Side-chain replacements in a nanobody against a PepSY domain-containing protein

Our target is a PepSY domain-containing protein from Marinomonas: MYLAKTLCTLILILSAAQAYAECPDWDARAAADKAAEKYVSGKIFKRGMVLKKHLPSKRKEVASYIYVKADDLYYTVYALINSKCNAQIIKRTNGKH

Our starting nanobody, numbered sequentially like the target, is: QLQLQESGPGLVKPSETLSLTCTVSGGSIRSEYSAWGWIRQPPGKGLEWIGDIFYTGITDYNPSLENRVTISVDTSKNQFSLKLSSVTAADTAVYYCARVHYRIQKEEKIDVRGQGTLVTVSS

Folding the sequences together gives this model.
Amino acid sequence: MYLAKTLCTLILILSAAQAYAECPDWDARAAADKAAEKYVSGKIFKRGMVLKKHLPSKRKEVASYIYVKADDLYYTVYALINSKCNAQIIKRTNGKH
Amino acid sequence: QLQLQESGPGLVKPSETLSLTCTVSGGSIRSEYSAWGWIRQPPGKGLEWIGDIFYTGITDYNPSLENRVTISVDTSKNQFSLKLSSVTAADTAVYYCARVHYRIQKEEKIDVRGQGTLVTVSS
């Protein structure tokens, strides 16, 4: 399919212009970290990491790394970030020292 | 056992809105780790994901349908619904509701699905 070459070129250019059609990694990490801090009432100690992009939804799976002072424990919180950068928490680990 | 059942009109006129409801029984729609989804299969074609919703109201839609699709959830009735606006003959399909299960760094999995309901778009 020769049209695939042209589409790939347009996708690269549109990826920069489509930051709003798909939640960019930077914003997805920020949204996940904010949601995770609220979810466990803690603070990030390391910036979240995009682990996977699910298709076709383009939902991004992000791990957030949170310290909870009240517990003196470290948690990993996982979220799915949709194309509008809204976060859904899907898992939290047990706390660790 | 968790069961899903589609309901709604089997015939919809062109340009109107297709509306379906999925009733969840044998379990709660309130699940943090599962999304509630709609899938369709046009005659002679493969399955197409339409979208899904978490009980919190957070949605995702197939980009090809996003402008015409609304999925909603009613936790008090243990139900979720699909509305697809401005239908054409191309929207004729068997529609399924499903539970989509998410596990860390794994593919999305449909672990429960309804029996399906045929919706025909015709004058």

All structures and binding effects here are computed, and it would take experiments to confirm them.

We begin with two replacements in the binder, T59N in CDR2 and K106L in CDR3. T59 makes a backbone hydrogen bond to the target's N82, while K106 only grazes the target's K52 and H54. Predicted affinity is essentially unchanged, so the starting design remains our baseline. The new residues make the same contacts, although a salt bridge from binder E66 to target K84 disappears. A backbone bond probably cares little which of these side chains is attached.

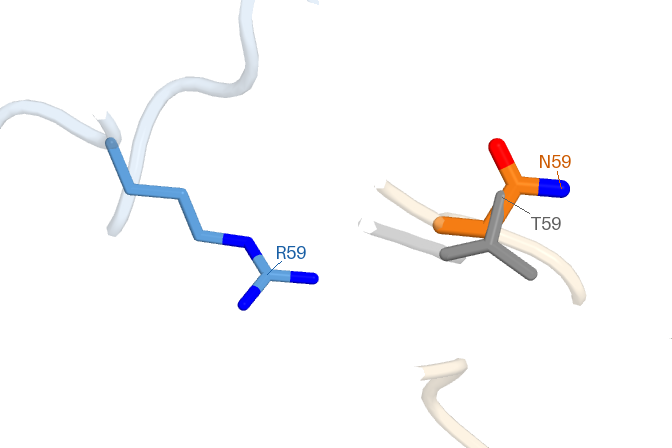
Here is T59N beside target R59, with the old side chain in gray, the new one in orange and the target in blue. In every panel, a dashed line is a polar contact in that particular model; a bond that most other predictions lack is treated as absent in the text.

Next comes F54K in CDR2, where the phenylalanine rests against the target's L80, Q88 and I90. This replacement is expected to reduce affinity. The mutant cannot be placed reliably on the target, so we can only infer that a flexible, charged chain is a poor substitute for a ring on this largely nonpolar patch.

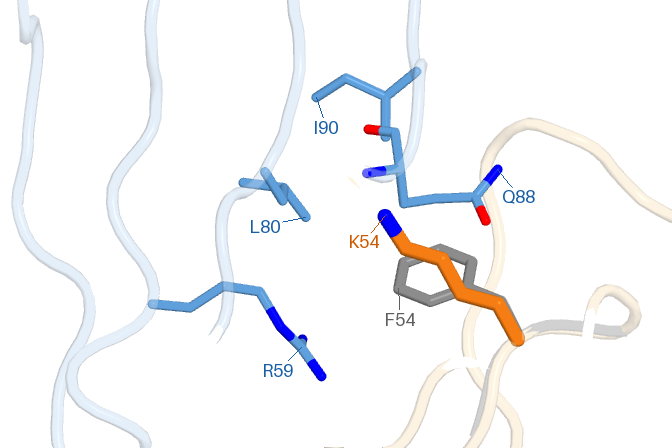
The F54K mutant is laid onto the baseline's pose, with target R59, L80, Q88 and I90.

In CDR1 we try E32R. The glutamate lies near the target's Y39, Q88, I89 and I90 but hardly engages them. Predicted affinity rises, and this mutant becomes the baseline. The arginine lies against target Y39 and I90, plausibly because its longer chain and flat, positive tip suit aliphatic and aromatic neighbors. Elsewhere, binder F54 trades target I90 for R59, binder I58 and D60 gain contacts with target N82 and S83 respectively, and binder I104 leaves target K91.

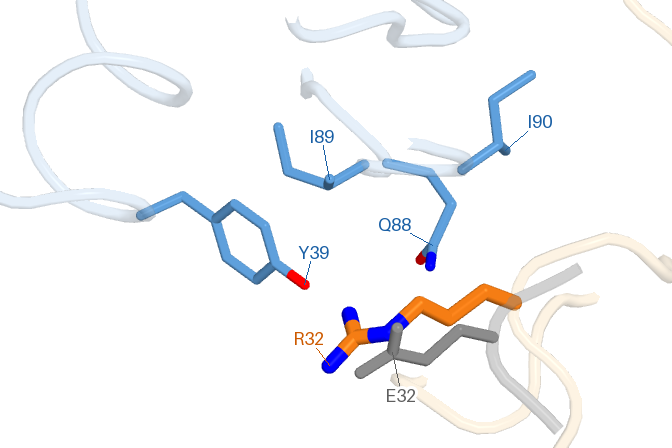
E32R is shown with target Y39, Q88, I89 and I90.

Now consider F54Y, which adds one hydroxyl to a ring that touches the target's R59, L80 and Q88. Predicted affinity falls sharply. No dependable pose emerges to tell us why, though the site may have little room for an extra polar group.

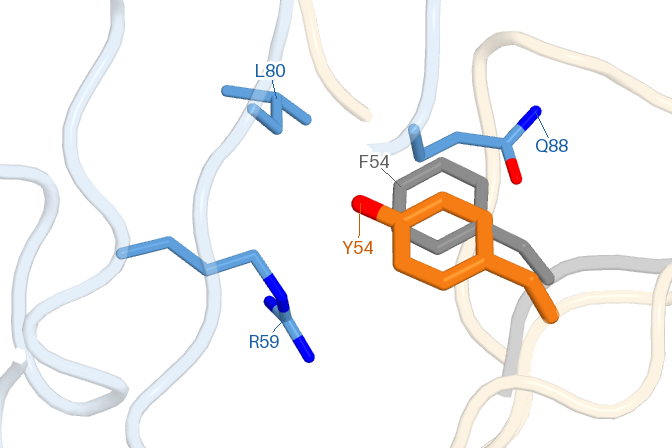
F54Y appears among target R59, L80 and Q88.

The next mutant pairs T59S with E108S in CDR3. T59 has its backbone bond to target N82, and E108 merely brushes the target stretch from H54 to S57. The pair is expected to enhance affinity, and we carry both forward. S59 keeps the bond, while S108 forms a hydrogen bond to the backbone of target L55. Target R59 gains a backbone hydrogen bond with binder D52 but loses its salt bridge to binder D60. A small hydroxyl side chain may fit beside the target loop better than glutamate, but we cannot separate the two replacements.

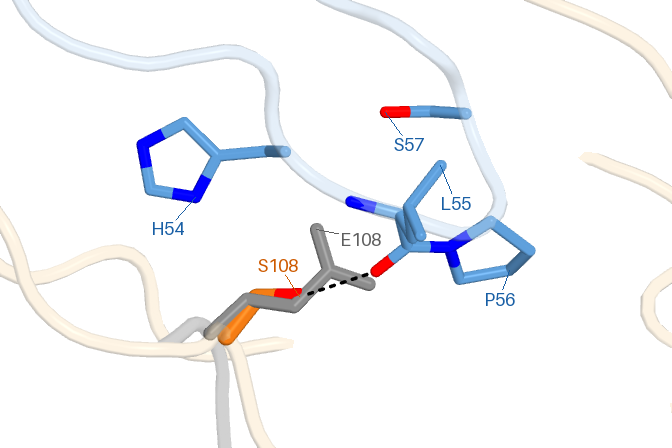
This view shows E108S with target H54, L55, P56 and S57.

What about R32N? In the baseline, this arginine contacts the target's Y39, I89 and I90. Predicted affinity holds about steady, and we keep R32. Asparagine retains only the I90 contact, while the salt bridge from binder E66 to target K84 returns. Perhaps the earlier gain owed as much to removing glutamate as to adding arginine.

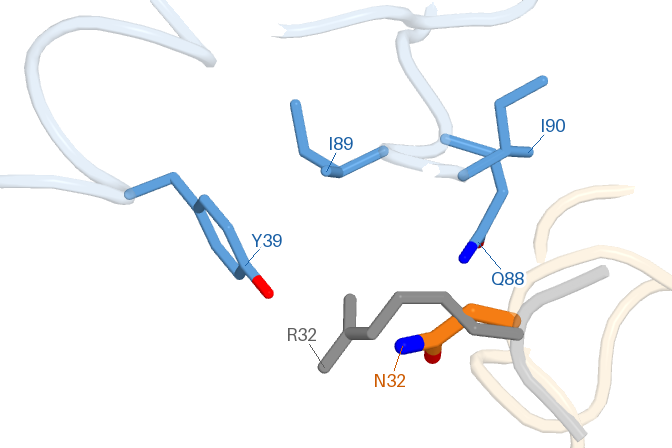
R32N is drawn with target Y39, Q88, I89 and I90.

With F54N, a small amide takes the place of the ring lying on target R59, L80 and Q88. This is expected to reduce affinity greatly. The asparagine touches and hydrogen-bonds to Q88 but gives up R59 and L80, and binder T56 loses its own bond to Q88. The new polar contact apparently cannot repay the lost packing.

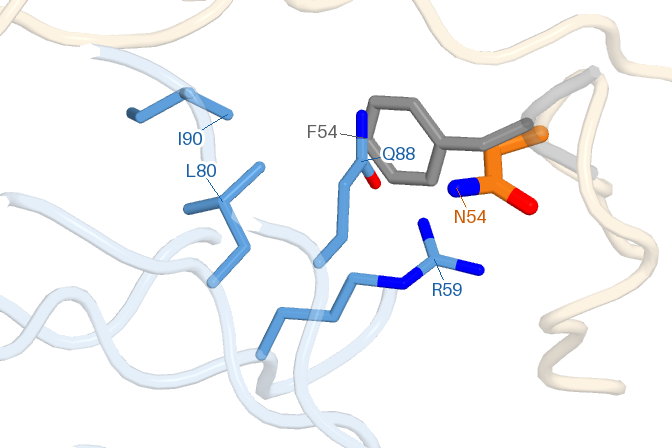
We see F54N with target R59, L80, Q88 and I90.

We now combine F54Y with K106N. F54 sits on the same three target residues, and K106 is at the fringe of target K52 and H54. Predicted affinity falls steeply. The tyrosine touches target Q88 and I90, leaving R59 and L80. N106 gains a backbone hydrogen bond to target K52, but binder E107 loses its salt bridge to that lysine, and binder S108 its bond to target L55. Either replacement could contribute.

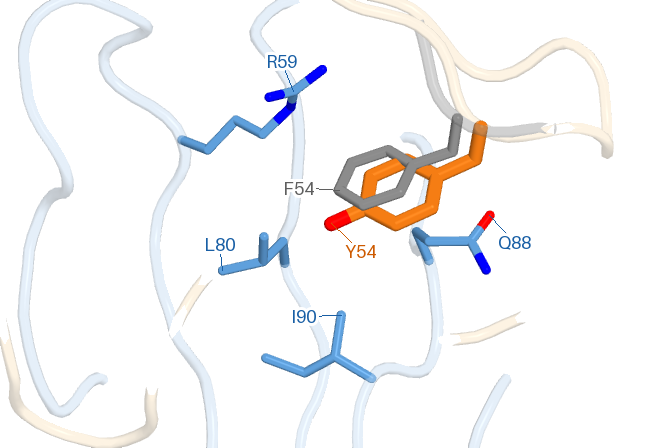
F54Y from this pair is shown with target R59, L80, Q88 and I90.

Another mutant introduces two tyrosines, D60Y and I104Y. In CDR2, D60 touches target N82 and hydrogen-bonds to S83; in CDR3, I104 leans on target E61, Y78 and I90. Together they are expected to reduce affinity substantially. The pose is uncertain, so crowding by the larger rings and loss of the aspartate's bonds are only possibilities.

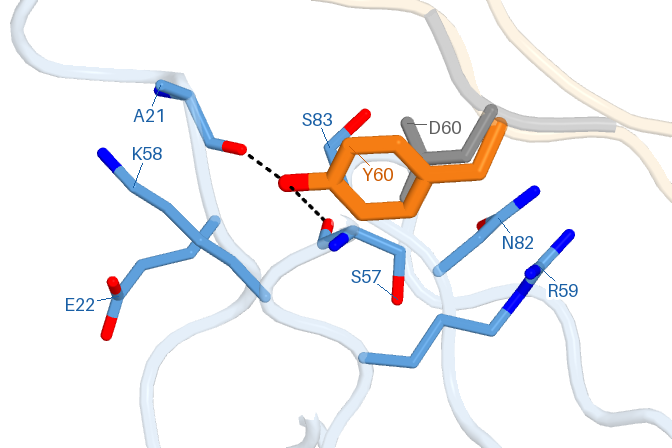
D60Y is pictured with target A21, E22, S57, K58, R59, N82 and S83.

Take I58R together with I104V. I58 in CDR2 rests on the target's N82 and Q88, and I104 on its E61, Y78 and I90. Predicted affinity falls a long way. R58 keeps Q88 and hydrogen-bonds to the backbone of target A87, but loses N82, while V104 touches target Y78 and K91. Trading a compact nonpolar side chain for a long charged one may be costly, although this pair alone cannot assign the blame.

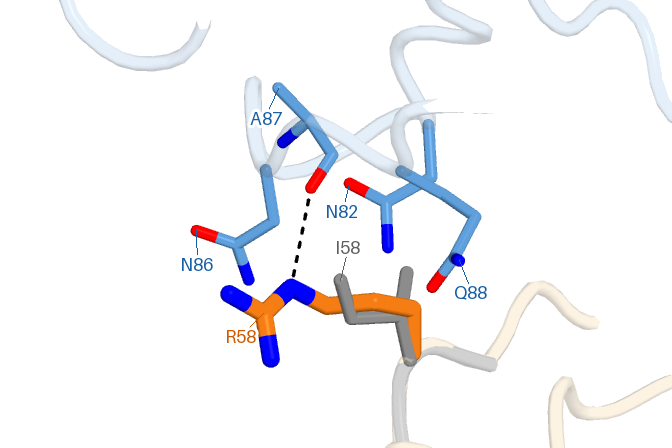
I58R appears with target N82, N86, A87 and Q88.

S59D puts a negative charge on the binder residue whose backbone bonds to target N82. Predicted affinity barely moves, and serine stays. The bond persists, as it does with threonine and asparagine, which supports the idea that this position works through its main chain.

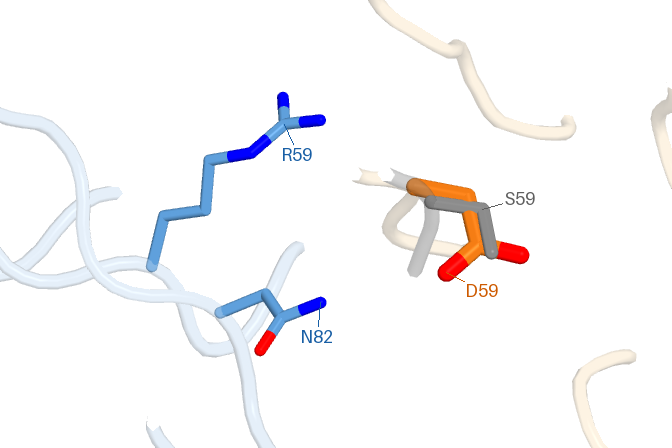
S59D is shown beside target R59 and N82.

We return to F54Y alone, now on the baseline carrying S59 and S108, where F54 still contacts target R59, L80 and Q88. The replacement is expected to reduce affinity markedly. Tyrosine again settles on target Q88 and I90, and binder I58 loses target N82. The hydroxyl seems to displace the ring, and it can produce a large predicted loss without K106N.

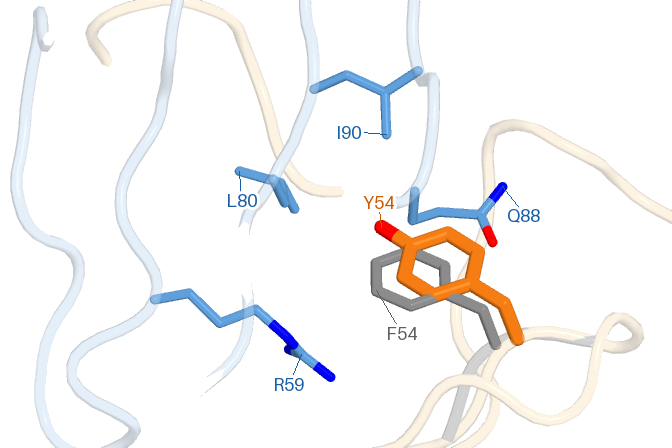
The single replacement F54Y is drawn with target R59, L80, Q88 and I90.

Next we shorten two CDR3 neighbors with I104V and Q105G. I104 contacts target E61, Y78 and I90, while Q105 touches target L51 and makes a backbone hydrogen bond to E61. Predicted affinity rises, and both replacements join the baseline. V104 sits against target Y78 and K91, and G105 keeps the E61 bond without a side chain. Binder S108 loses its hydrogen bond, but binder R32, I58 and D60 gain contacts with target Q88, A87 and R59 respectively. A trimmer loop may let the whole binder settle better. Since I104V also accompanied I58R, suspicion for that earlier loss shifts toward the arginine, though valine is not tested alone.

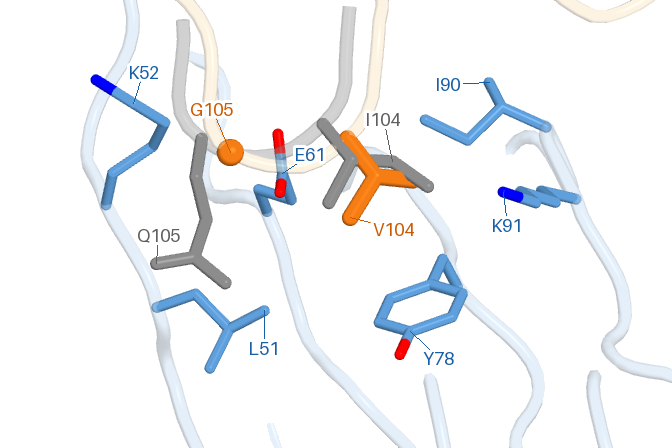
I104V and Q105G are shown with target L51, K52, E61, Y78, I90 and K91.

Staying in CDR3, we try Y102L with S108D. Y102 lies against target H54 and L80 and hydrogen-bonds to R59, whereas S108 now only skims target H54 and L55. This mutant is expected to reduce affinity considerably. Leucine keeps just L80, and binder F54 loses its own contact with that residue. D108 gains a hydrogen bond to target H54 and a salt bridge to target R59. These look attractive, but they may not offset the missing tyrosine, or the aspartate may itself disturb the site.

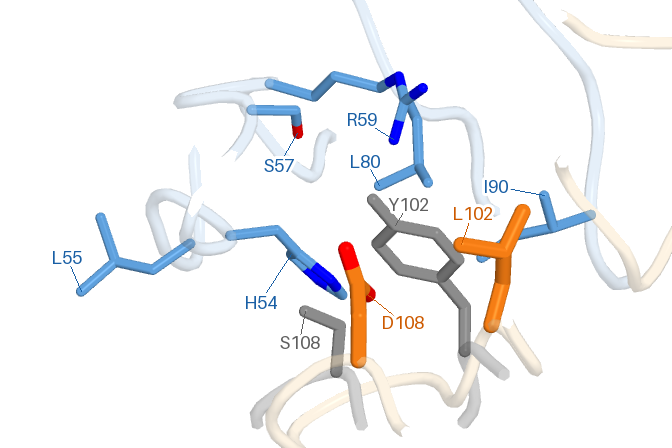
Y102L and S108D appear with target H54, L55, S57, R59, L80 and I90.

A related mutant combines Y102I with E107D. The tyrosine has the contacts we just saw, and E107 forms a salt bridge with target K52. Predicted affinity falls heavily. D107 preserves the bridge, while I102 touches target L80 and I90 but neither H54 nor R59. Both mutants that remove Y102 suggest that an aliphatic chain cannot do the work of its ring and hydroxyl, although neither isolates that change.

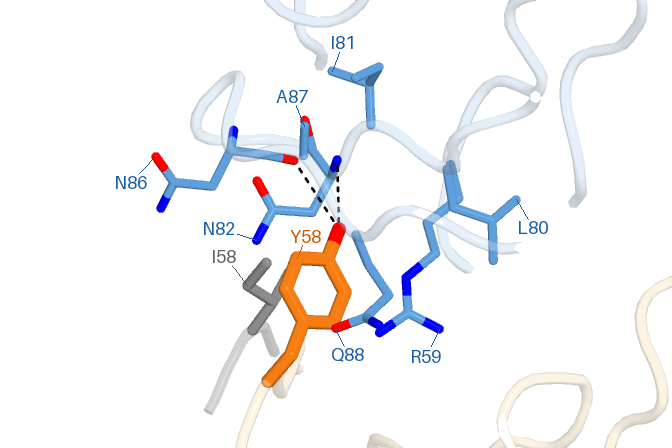
Here are Y102I and E107D with target K52, H54, S57, R59, L80 and I90.

I58T changes a binder isoleucine that now spans the target's N82, N86, A87 and Q88. We get a large fall in predicted affinity. Threonine scarcely reaches these residues, and new contacts in CDR3 do not compensate. Both side chains are branched, so the likely difference is isoleucine's greater reach and nonpolar surface.

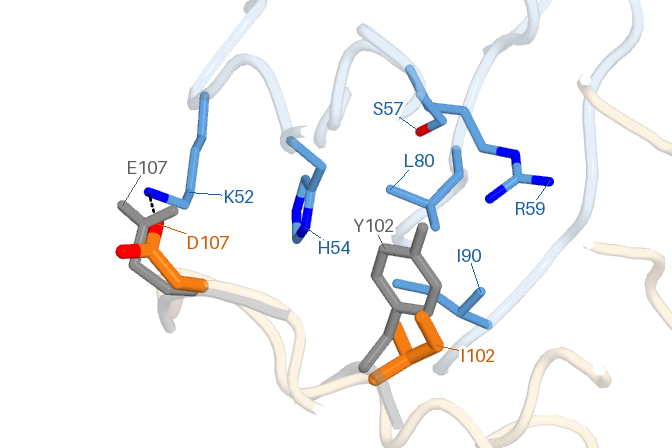
I58T is pictured with target N82, N86, A87 and Q88.

Now take A35Y in CDR1 with K106W in CDR3. A35 has only marginal contact with target R59, as K106 does with target K52 and H54. The pair is expected to reduce affinity severely. Without a trustworthy pose, contacts cannot explain the result, but a lightly engaged position need not have space for a large ring.

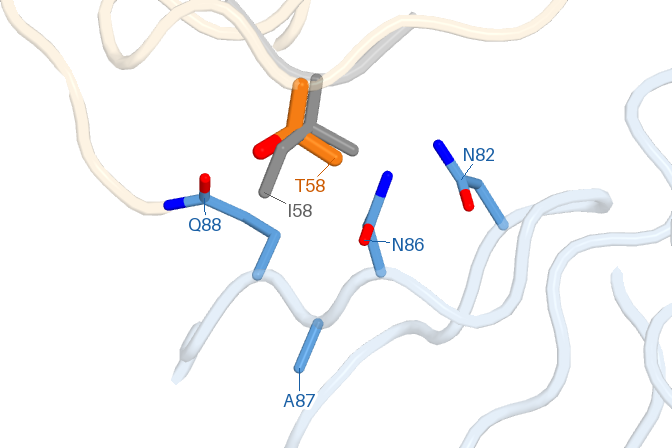
I58T is seen with the target's N82, N86, A87 and Q88.



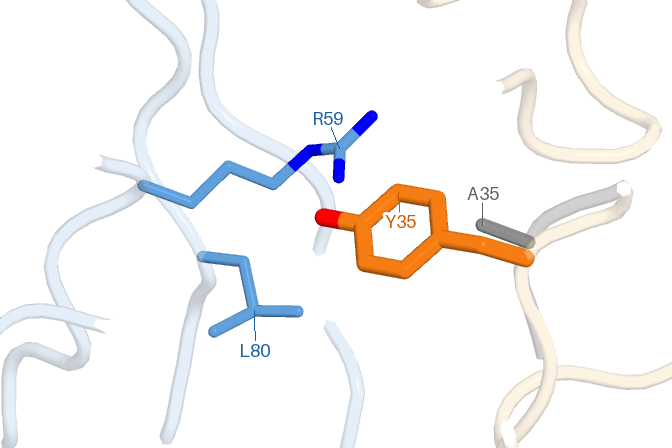
A35Y is shown with target R59 and L80.

The best design in this series carries E32R, T59S, I104V, Q105G and E108S. Its interface is modelled with confidence, and its predicted affinity is far above that of the start. Its sequence is: QLQLQESGPGLVKPSETLSLTCTVSGGSIRSRYSAWGWIRQPPGKGLEWIGDIFYTGISDYNPSLENRVTISVDTSKNQFSLKLSSVTAADTAVYYCARVHYRVGKESKIDVRGQGTLVTVSS

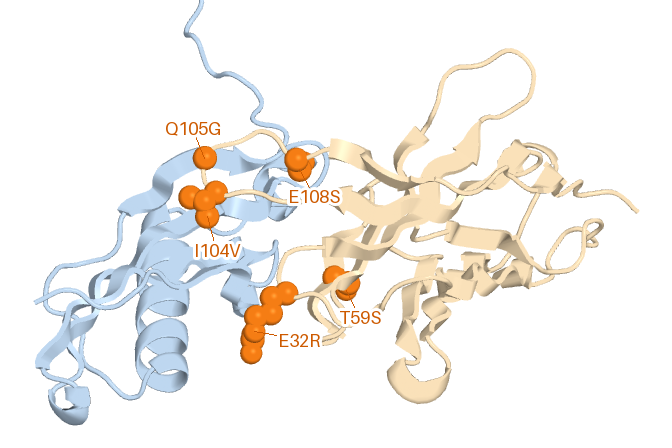
The whole complex shows the target in pale blue and the binder in pale orange, with side chains that differ from the start as orange spheres.

So what does this target want from a binder? The predictions favor closely fitted packing on its strand residues around L80 and Q88. On the binder, that means phenylalanine at 54, isoleucine at 58 and probably tyrosine at 102, supported by Y33 on target I90 and W49 on target P56 and S57. Polar contacts surround this core: binder D52 and D60 pair with target R59, binder E107 pairs with target K52, and binder T56 hydrogen-bonds to target Q88.

In CDR3, the predictions favor small residues, with valine and glycine together at 104 and 105, and serine at 108 as tested alongside S59. Binder position 32 does about equally well with arginine or asparagine, while position 59 accepts several small polar residues, probably because it bonds through its backbone.

The predictions argue against adding polarity at 54, even one hydroxyl, against shrinking or probably charging 58, and against the tested pairs that remove Y102 or introduce two bulky aromatics. Across these mutants, a new hydrogen bond or salt bridge does not rescue predicted affinity when the central packing is lost.